Mutations in a minibinder against a STAS/SEC14 domain-containing protein from Colwelliaceae

Target sequence, which may be a single domain of the protein: MKHRLSFGQFNLLSNNIVEVVVDEGIVMDLEMVDECHHFIQSRFCNNFAMLINKVNHYTYSYEAKLSVASYAHLKAIAFVYYSKEAQQISNNLQALRAIDKWNCRVFSGLELGWQQAYNWLQSELQTVKIKVE

Starting binder: MSRRERRRERERREARVIFRELYEHVRRAIAEAKRRGDEEAFIRLVNEAAKEFLRRAGGIGMEREEAAAMFFYMLGRAKN

Backbone model:
């Protein structure tokens, strides 16, 4: 099920996985991050994962870089990129947020990367569930 | 309010004090890095402050994941 926010579309791929497609040309700011935060909190109260589909070019304010992906139950992030620029923006963001120790991977959307990303996210969510015996 | 809830509230209050103390030491340098567009300096300054915050928050009993989330939330909304 797809949900429209002011800056992009959020597609609920499963009960625990959301795909995010930010619109072309957006500069993410704190208001947009807050909108995203409210949406995520309304939909996920248990472990979940995000697939960030970078099919469109967008970037972040400094404040937004510090605030994105700040959810207590976020267990994995997959970045699916279609350009070197999107890859570089993702790399810089990961370096800034290194202390968060994001469980994240990048996949090339030009090489079946979307499906690989989805499969990896499912695997990471199931690994967390079966750890208790 | 339960004992566990009171403990968490105390931890959050103490963590806010820790953040304010650390931020006072770095806020001008962070603001200058942002003004210059010096992303490398910005990343370095933020990571150094984050490491110290996590150390001190851990010392008062706060879970690492909560401490990291709190640090970035406060830093993203802090005024120069």
């Amino acid at each position: 099920m797809k949900h429209r926010l002011s800056f992009g579309q959020f597609n609920l791929l499963s009960n625990n996985i959301v795909e995010v497609v930010v619109d072309e040309g957006i500069v993410m700011d704190l208001e947009m991050v807050d909108e995203c935060h409210h949406f995520i909190q309304s939909r996920f109260c248990n472990n979940f994962a995000m697939l960030i589909n970078k099919v469109n070019h967008y970037t972040y304010s400094y404040e937004a870089k510090l605030s994105v992906a700040s959810y207590a139950h976020l267990k994995a992030i997959a970045f699916v990129y279609y350009s070197k620029e999107a890859q570089q923006i993702s790399n810089n963001l990961q370096a800034l947020r290194a202390i968060d120790k994001w469980n994240c991977r990048v996949f090339s959307g030009l090489e079946l990367g979307w499906q690989q990303a989805y499969n990896w996210l499912q695997s990471e969510l199931q690994t967390v569930k079966i750890k208790v015996e | 309010m339960s004992r566990r809830e009171r403990r968490r509230e105390r931890e959050r209050r103490e963590a806010r004090v820790i953040f304010r103390e650390l931020y006072e030491h770095v806020r001008r340098a962070i603001a200058e890095a942002k003004r210059r567009g010096d992303e490398e300096a910005f990343i370095r300054l933020v990571n150094e402050a984050a490491k110290e915050f996590l150390r001190r928050a851990g010392g008062i009993g706060m879970e690492r994941e909560e401490a990291a989330a709190m640090f970035f939330y406060m830093l993203g909304r802090a005024k120069n």

All structures and outcomes here were predicted by computer, and none was checked by experiment.

Design 1. Predicted affinity for the Ala49 to Leu variant went up. Neither side chain at this position, in the binder's second helix, made steady contact with the target, so the interface did not explain the gain. The larger leucine may have improved packing within the binder itself. This became the working design.

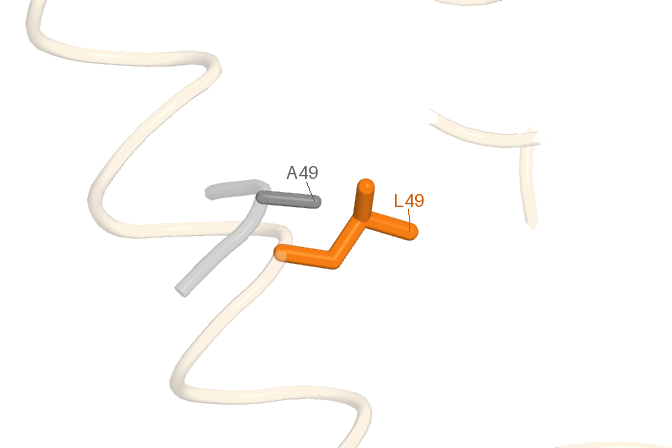
Ala49 to Leu, with no target residue near enough to draw; close-ups show the old side chain in gray, the new one in orange and target residues in blue. In every panel, a dashed line is a polar contact in that particular model; some don't hold up in repeat predictions, and the text doesn't count them.

Design 2. The mutant with Glu39 to Asp and Asn47 to Glu, both in the second helix, was expected to bind far less avidly than the working design. Glu39 had formed a salt bridge with the target's Lys65 and rested against Asn92, whereas the shorter aspartate hydrogen-bonded to the target's Tyr62 instead. Asn47 had hydrogen-bonded to the backbone of the target's Ala95, but glutamate, which lacks the amide hydrogens to donate, only grazed Ile99. Either loss could have mattered, and both mutations were dropped.

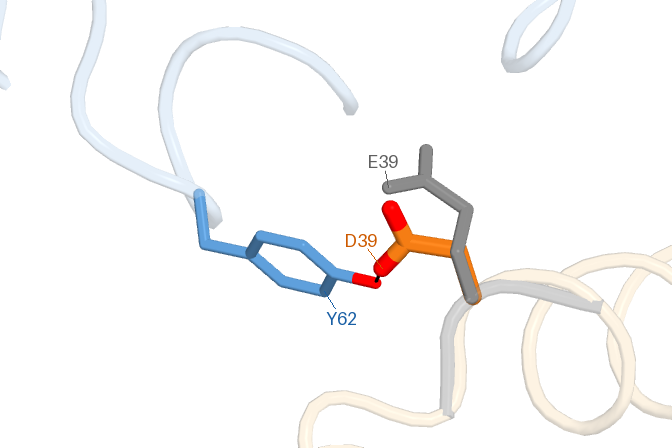
Glu39 to Asp beside the target's Tyr62, with the old binder laid onto the new pose.

Design 3. With Ile43 to Leu and Ala68 to Thr, predicted recognition of the target was far poorer. Ile43, in the second helix, had lain across the target's Asn92, Ala95 and Leu96, and leucine reached only Leu96. In the third helix, position 68 moved from the target's Ile99 to Asp100, and elsewhere the binder's Glu39 lost its salt bridge. Shape seemed to matter here, though the two mutations could not be told apart. Neither was kept.

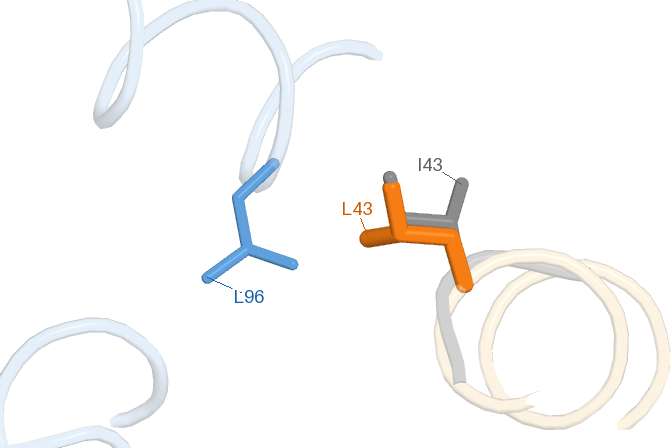
Ile43 to Leu near the target's Leu96, with the old binder laid onto the new pose.

Design 4. Within the binder, Ala68 to Val alone greatly decreased predicted affinity. Like threonine, valine met the target's Asp100 in place of Ile99, and the binder's Ile43 again lost touch with Asn92. Both substitutes branch close to the backbone, which suggested that the site had too little room for such a side chain, whether polar or not. Alanine stayed.

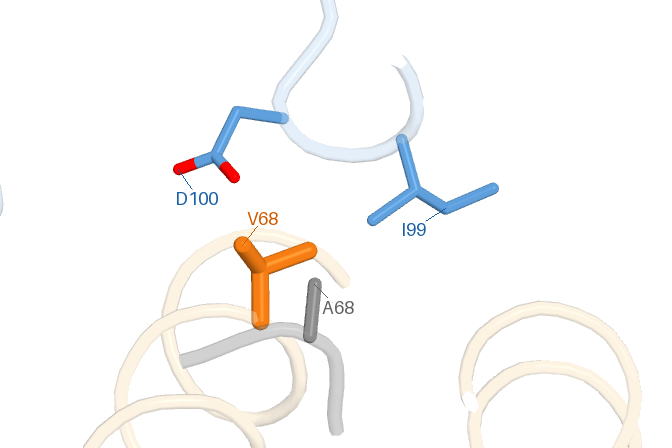
Ala68 to Val beside the target's Ile99 and Asp100.

Design 5. Predicted binding with Ile43 to Arg and Val46 to Asp worsened sharply, and the binder could no longer be placed on the target with confidence. Both original residues had covered the target's Leu96 from the second helix. Charged groups are costly to strip of water and bury against a leucine, which was the likely trouble. The pair was discarded.

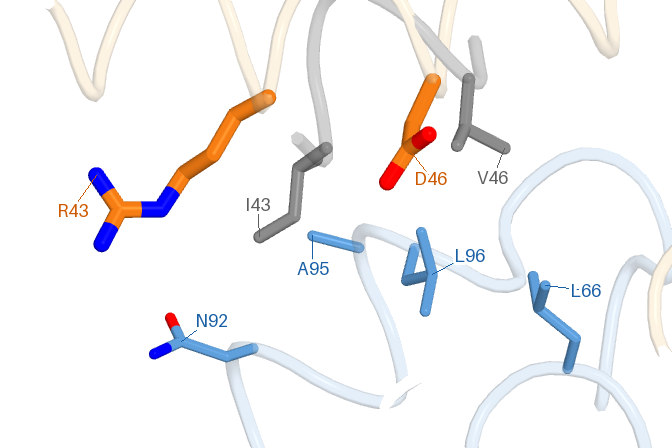
Ile43 to Arg and Val46 to Asp laid onto the earlier pose, with the target's Leu66, Asn92, Ala95 and Leu96.

Design 6. Predicted affinity for the variant with Ala50 to Arg and Arg64 to Leu went down steeply. Position 50 still touched the target's Ile99, now with a far longer side chain. Arg64, in the third helix, had hydrogen-bonded to the backbone of Ile99 and lain against the target's Lys101 despite their like charges, and leucine held neither contact. The pose shifted, and the binder's Glu39 lost both its partners. Crowding at 50, the missing hydrogen bond, or both may have been responsible, and the working design stood.

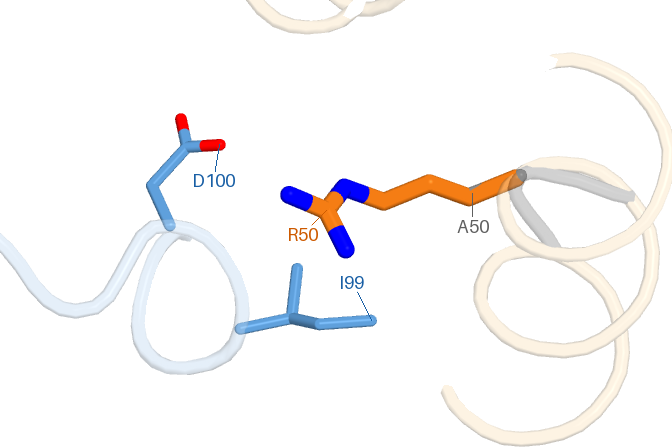
Ala50 to Arg near the target's Ile99 and Asp100, with the old binder laid onto the new pose.

Design 7. The mutant with Phe42 to Glu and Arg64 to Ala was expected to bind far less avidly, and it had no reliable position on the target. Phe42, in the second helix, had sat against the target's Tyr62 and Leu96, a nonpolar surface with little to offer a carboxylate. Alanine at 64 also gave up the group that had bonded to the target's backbone. Either could have unsettled the complex, and neither was carried forward.

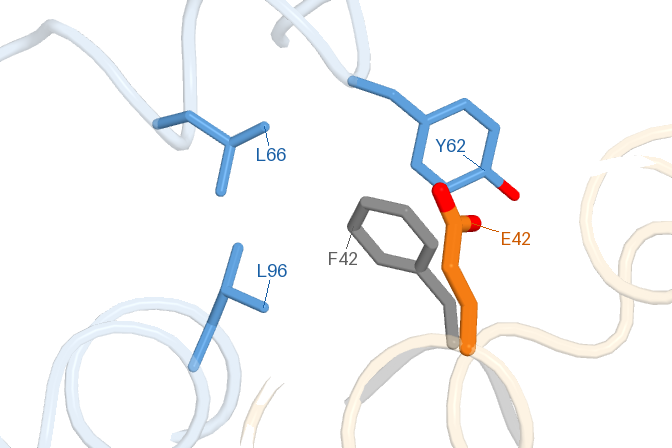
Phe42 to Glu laid onto the earlier pose, with the target's Tyr62, Leu66 and Leu96.

Design 8. In the Glu39 to Ala variant, predicted recognition was far poorer, and the binding pose became uncertain. This single mutation removed the side chain that had paired with the target's Lys65 and touched Asn92. Taken with the aspartate of design 2, it suggested that the position needed both a negative charge and the length to deliver it. Glutamate was retained.

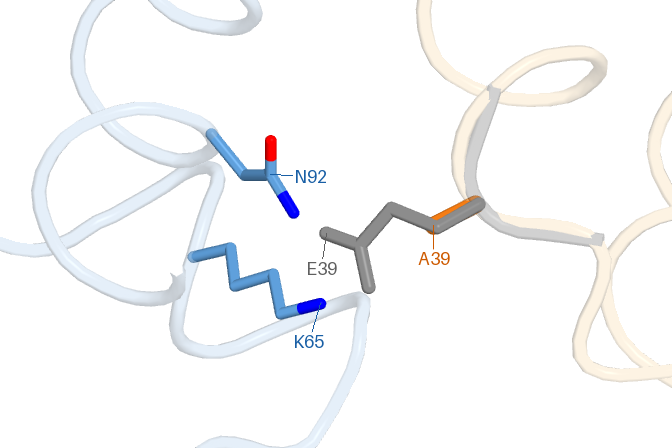
Glu39 to Ala laid onto the earlier pose, with the target's Lys65 and Asn92.

Design 9. Together, Leu54 to Val and Ala69 to Arg increased the binder's predicted affinity. Valine, in the second helix, kept leucine's contact with the target's Ile99. Ala69, in the third, had made no steady contact, but the long arginine reached Ala72 in a target loop. The binder's Glu39 also gained a hydrogen bond to Asn92, its Phe42 met Leu66, and its Ala68 added a contact with Asp100. The interface appeared broader and better seated, although neither mutation could be credited alone. Both entered the working design.

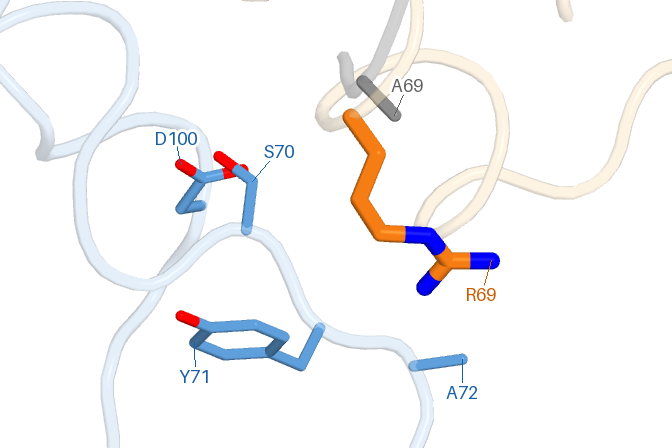
Ala69 to Arg with the target's Ser70, Tyr71, Ala72 and Asp100.

Design 10. Predicted binding with Phe42 to Met and Arg64 to Ile worsened. Methionine kept the contact with the target's Tyr62 but not those with Leu66 and Leu96. Isoleucine had no lasting partner and could not replace arginine's hydrogen bond to the backbone of the target's Ile99. Once again a loss at 64 accompanied a decline, though its share was unknown. Both mutations were set aside.

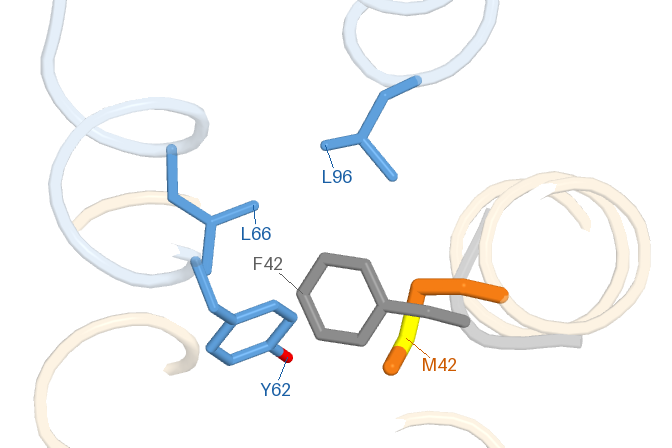
Phe42 to Met with the target's Tyr62, Leu66 and Leu96.

Design 11. Predicted affinity for the Phe71 to Leu variant stayed about the same. Neither residue at this third-helix position engaged the target steadily, which probably explained the tolerance. The binder's Ala68 slipped off the target's Ile99 at no evident cost. The working design kept phenylalanine.

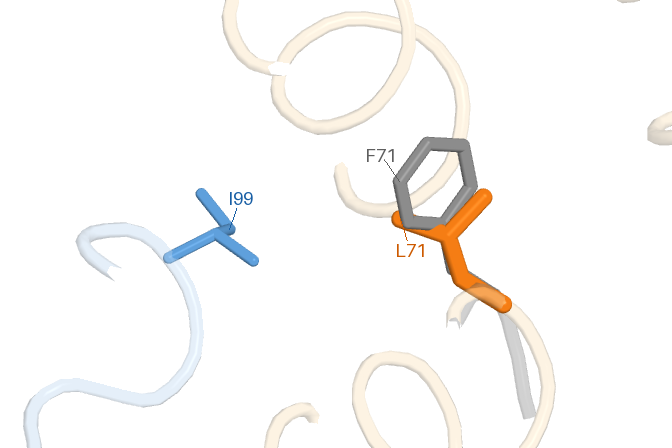
Phe71 to Leu near the target's Ile99.

Design 12. The mutant with Asp38 to Pro and Leu75 to Trp was expected to bind far less avidly, and no dependable pose emerged. Asp38, in a binder loop, had only brushed the target's Tyr62, while Leu75, in the third helix, had rested on the target's Leu66. Tryptophan may have been too bulky for that spot, or proline may have constrained the loop leading into the second helix. Both were rejected.

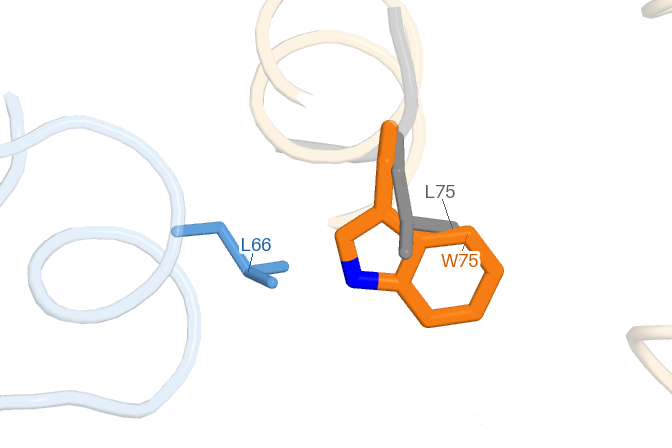
Leu75 to Trp laid onto the earlier pose, beside the target's Leu66.

Design 13. With Glu65 to Asp and Gly76 to Ala, both in the third helix, predicted recognition improved. The binder's position 65 had no steady partner before or after. Gly76 had only skimmed the target's Leu30, Glu63, Leu66 and Ser67, whereas alanine settled against Glu63 and Leu66. Its methyl group plausibly filled a small gap, and alanine also favors a helix more than glycine does, but a contribution from the aspartate could not be excluded. This became the working design.

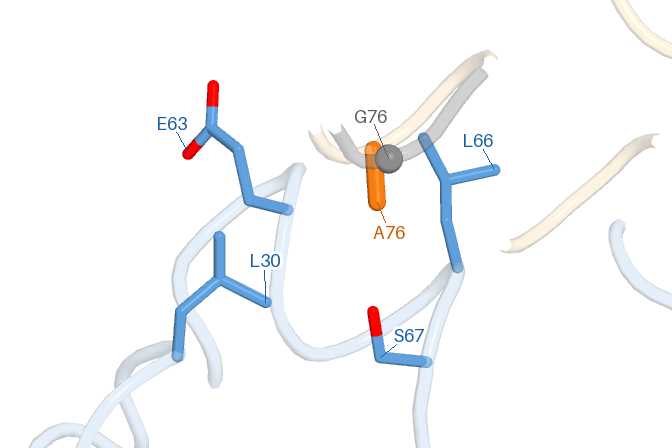
Gly76 to Ala with the target's Leu30, Glu63, Leu66 and Ser67.

Design 14. Within the binder, Phe42 to Leu did not appreciably alter predicted affinity. Leucine held on to the target's Tyr62 while giving up Leu66 and Leu96, just as methionine had. An aromatic ring therefore seemed unnecessary here, and the decline in design 10 looked more likely to have come from losing the binder's Arg64. With nothing gained, phenylalanine stayed.

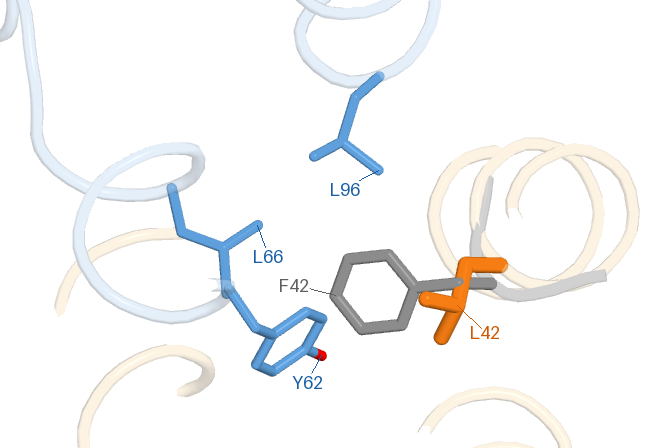
Phe42 to Leu with the target's Tyr62, Leu66 and Leu96.

Design 15. Predicted binding with Ala50 to Leu worsened. Leucine still touched the target's Ile99, but the binder's third helix lost contacts: Arg64 with the target's Lys101, Arg69 with its Ala72, and Phe72 with its Asp100. As may have happened with arginine here, the extra bulk seemed to push neighboring parts of the interface apart. Alanine was kept.

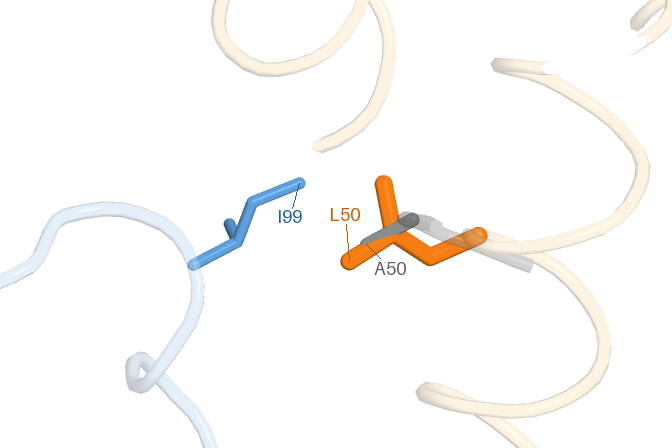
Ala50 to Leu beside the target's Ile99.

Design 16. Predicted affinity for the variant with Ala76 to Gly and Arg77 to Met went down sharply. Glycine again made only glancing contact with the target's Glu63 and Leu66. Arg77 had lain against the target's Leu30 and formed a salt bridge with its Asp34, and uncharged methionine did neither. Earlier working designs had managed with glycine, so the lost salt bridge probably contributed, though it was not tested alone. Neither mutation was adopted.

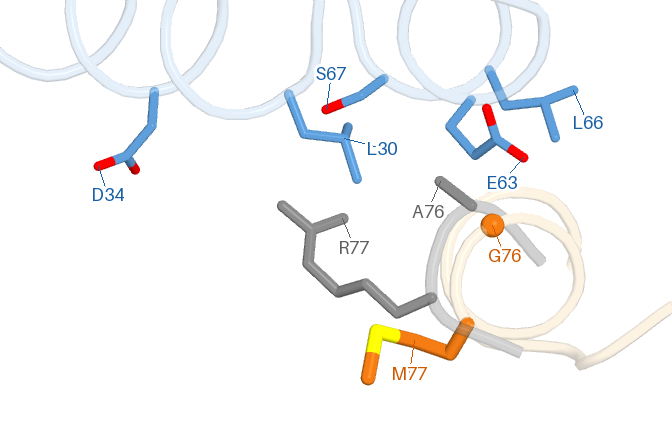
Ala76 to Gly and Arg77 to Met with the target's Leu30, Asp34, Glu63, Leu66 and Ser67.

Design 17. The mutant with Arg64 to Tyr and Phe72 to Asp was expected to bind far less avidly. The binder's Phe72 had nestled among the target's Leu66, Arg97, Ile99 and Asp100, and Arg64 had held Ile99 and Lys101. Neither replacement made steady contact. Aspartate could not supply the ring's broad nonpolar face and may have been repelled by Asp100, while tyrosine did not restore the backbone hydrogen bond. Both were dropped.

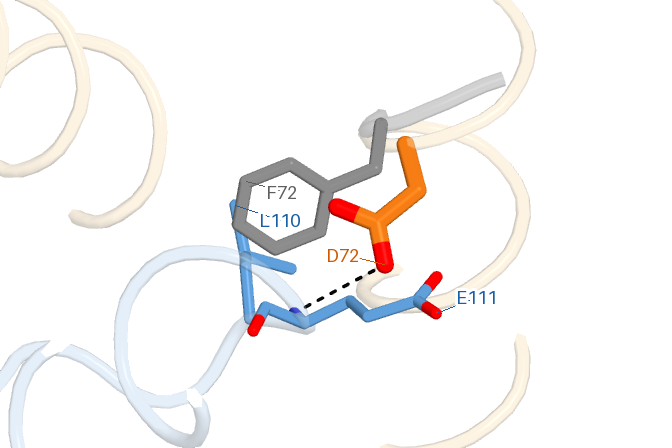
Phe72 to Asp with the target's Leu110 and Glu111, and the old binder laid onto the new pose.

The best overall was design 13, which carried Ala49 to Leu, Leu54 to Val, Glu65 to Asp, Ala69 to Arg and Gly76 to Ala. It was predicted to bind far better than the starting binder, with a confidently modelled interface.

Final binder: MSRRERRRERERREARVIFRELYEHVRRAIAEAKRRGDEEAFIRLVNELAKEFVRRAGGIGMERDEAARMFFYMLARAKN

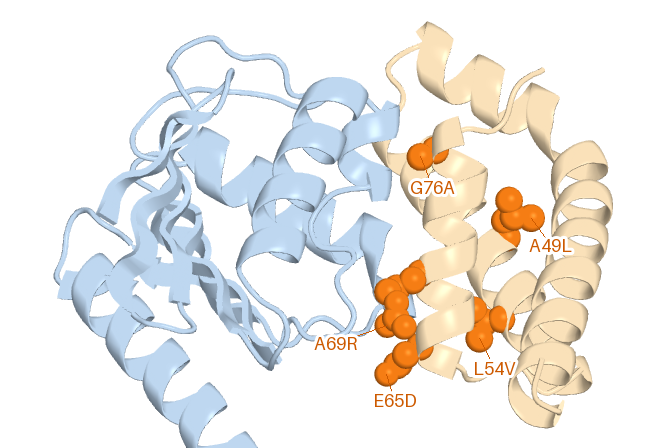
The final complex, with the target in pale blue, the binder in pale orange and the side chains that differ from the start as orange spheres.

What the predictions favored against this target was a close nonpolar fit over its Tyr62, Leu66, Leu96 and Ile99. The binder supplied this with phenylalanine or leucine at 42, isoleucine at 43, valine at 46 and 54, phenylalanine at 72 and leucine at 75. Alanine suited the apparently tight sites at 50, 68 and 76. Leucine at 49 helped without steady target contact, and arginine at 69 extended the interface as part of a favorable pair.

Around that core, the predictions favored long polar side chains with specific partners. The clearest case was the binder's Glu39, facing the target's Lys65 and Asn92. Arg64 and Asn47 bonded to the target's backbone and Arg77 paired with its Asp34, though each was changed only alongside another mutation. The binder's Lys34, paired with the target's Glu63, was never varied. The changes to avoid were shortening or neutralizing Glu39, enlarging Ala50 or Ala68 and, on the evidence of paired mutations, giving up Arg64 or Arg77 or putting charges at 42, 43, 46 or 72.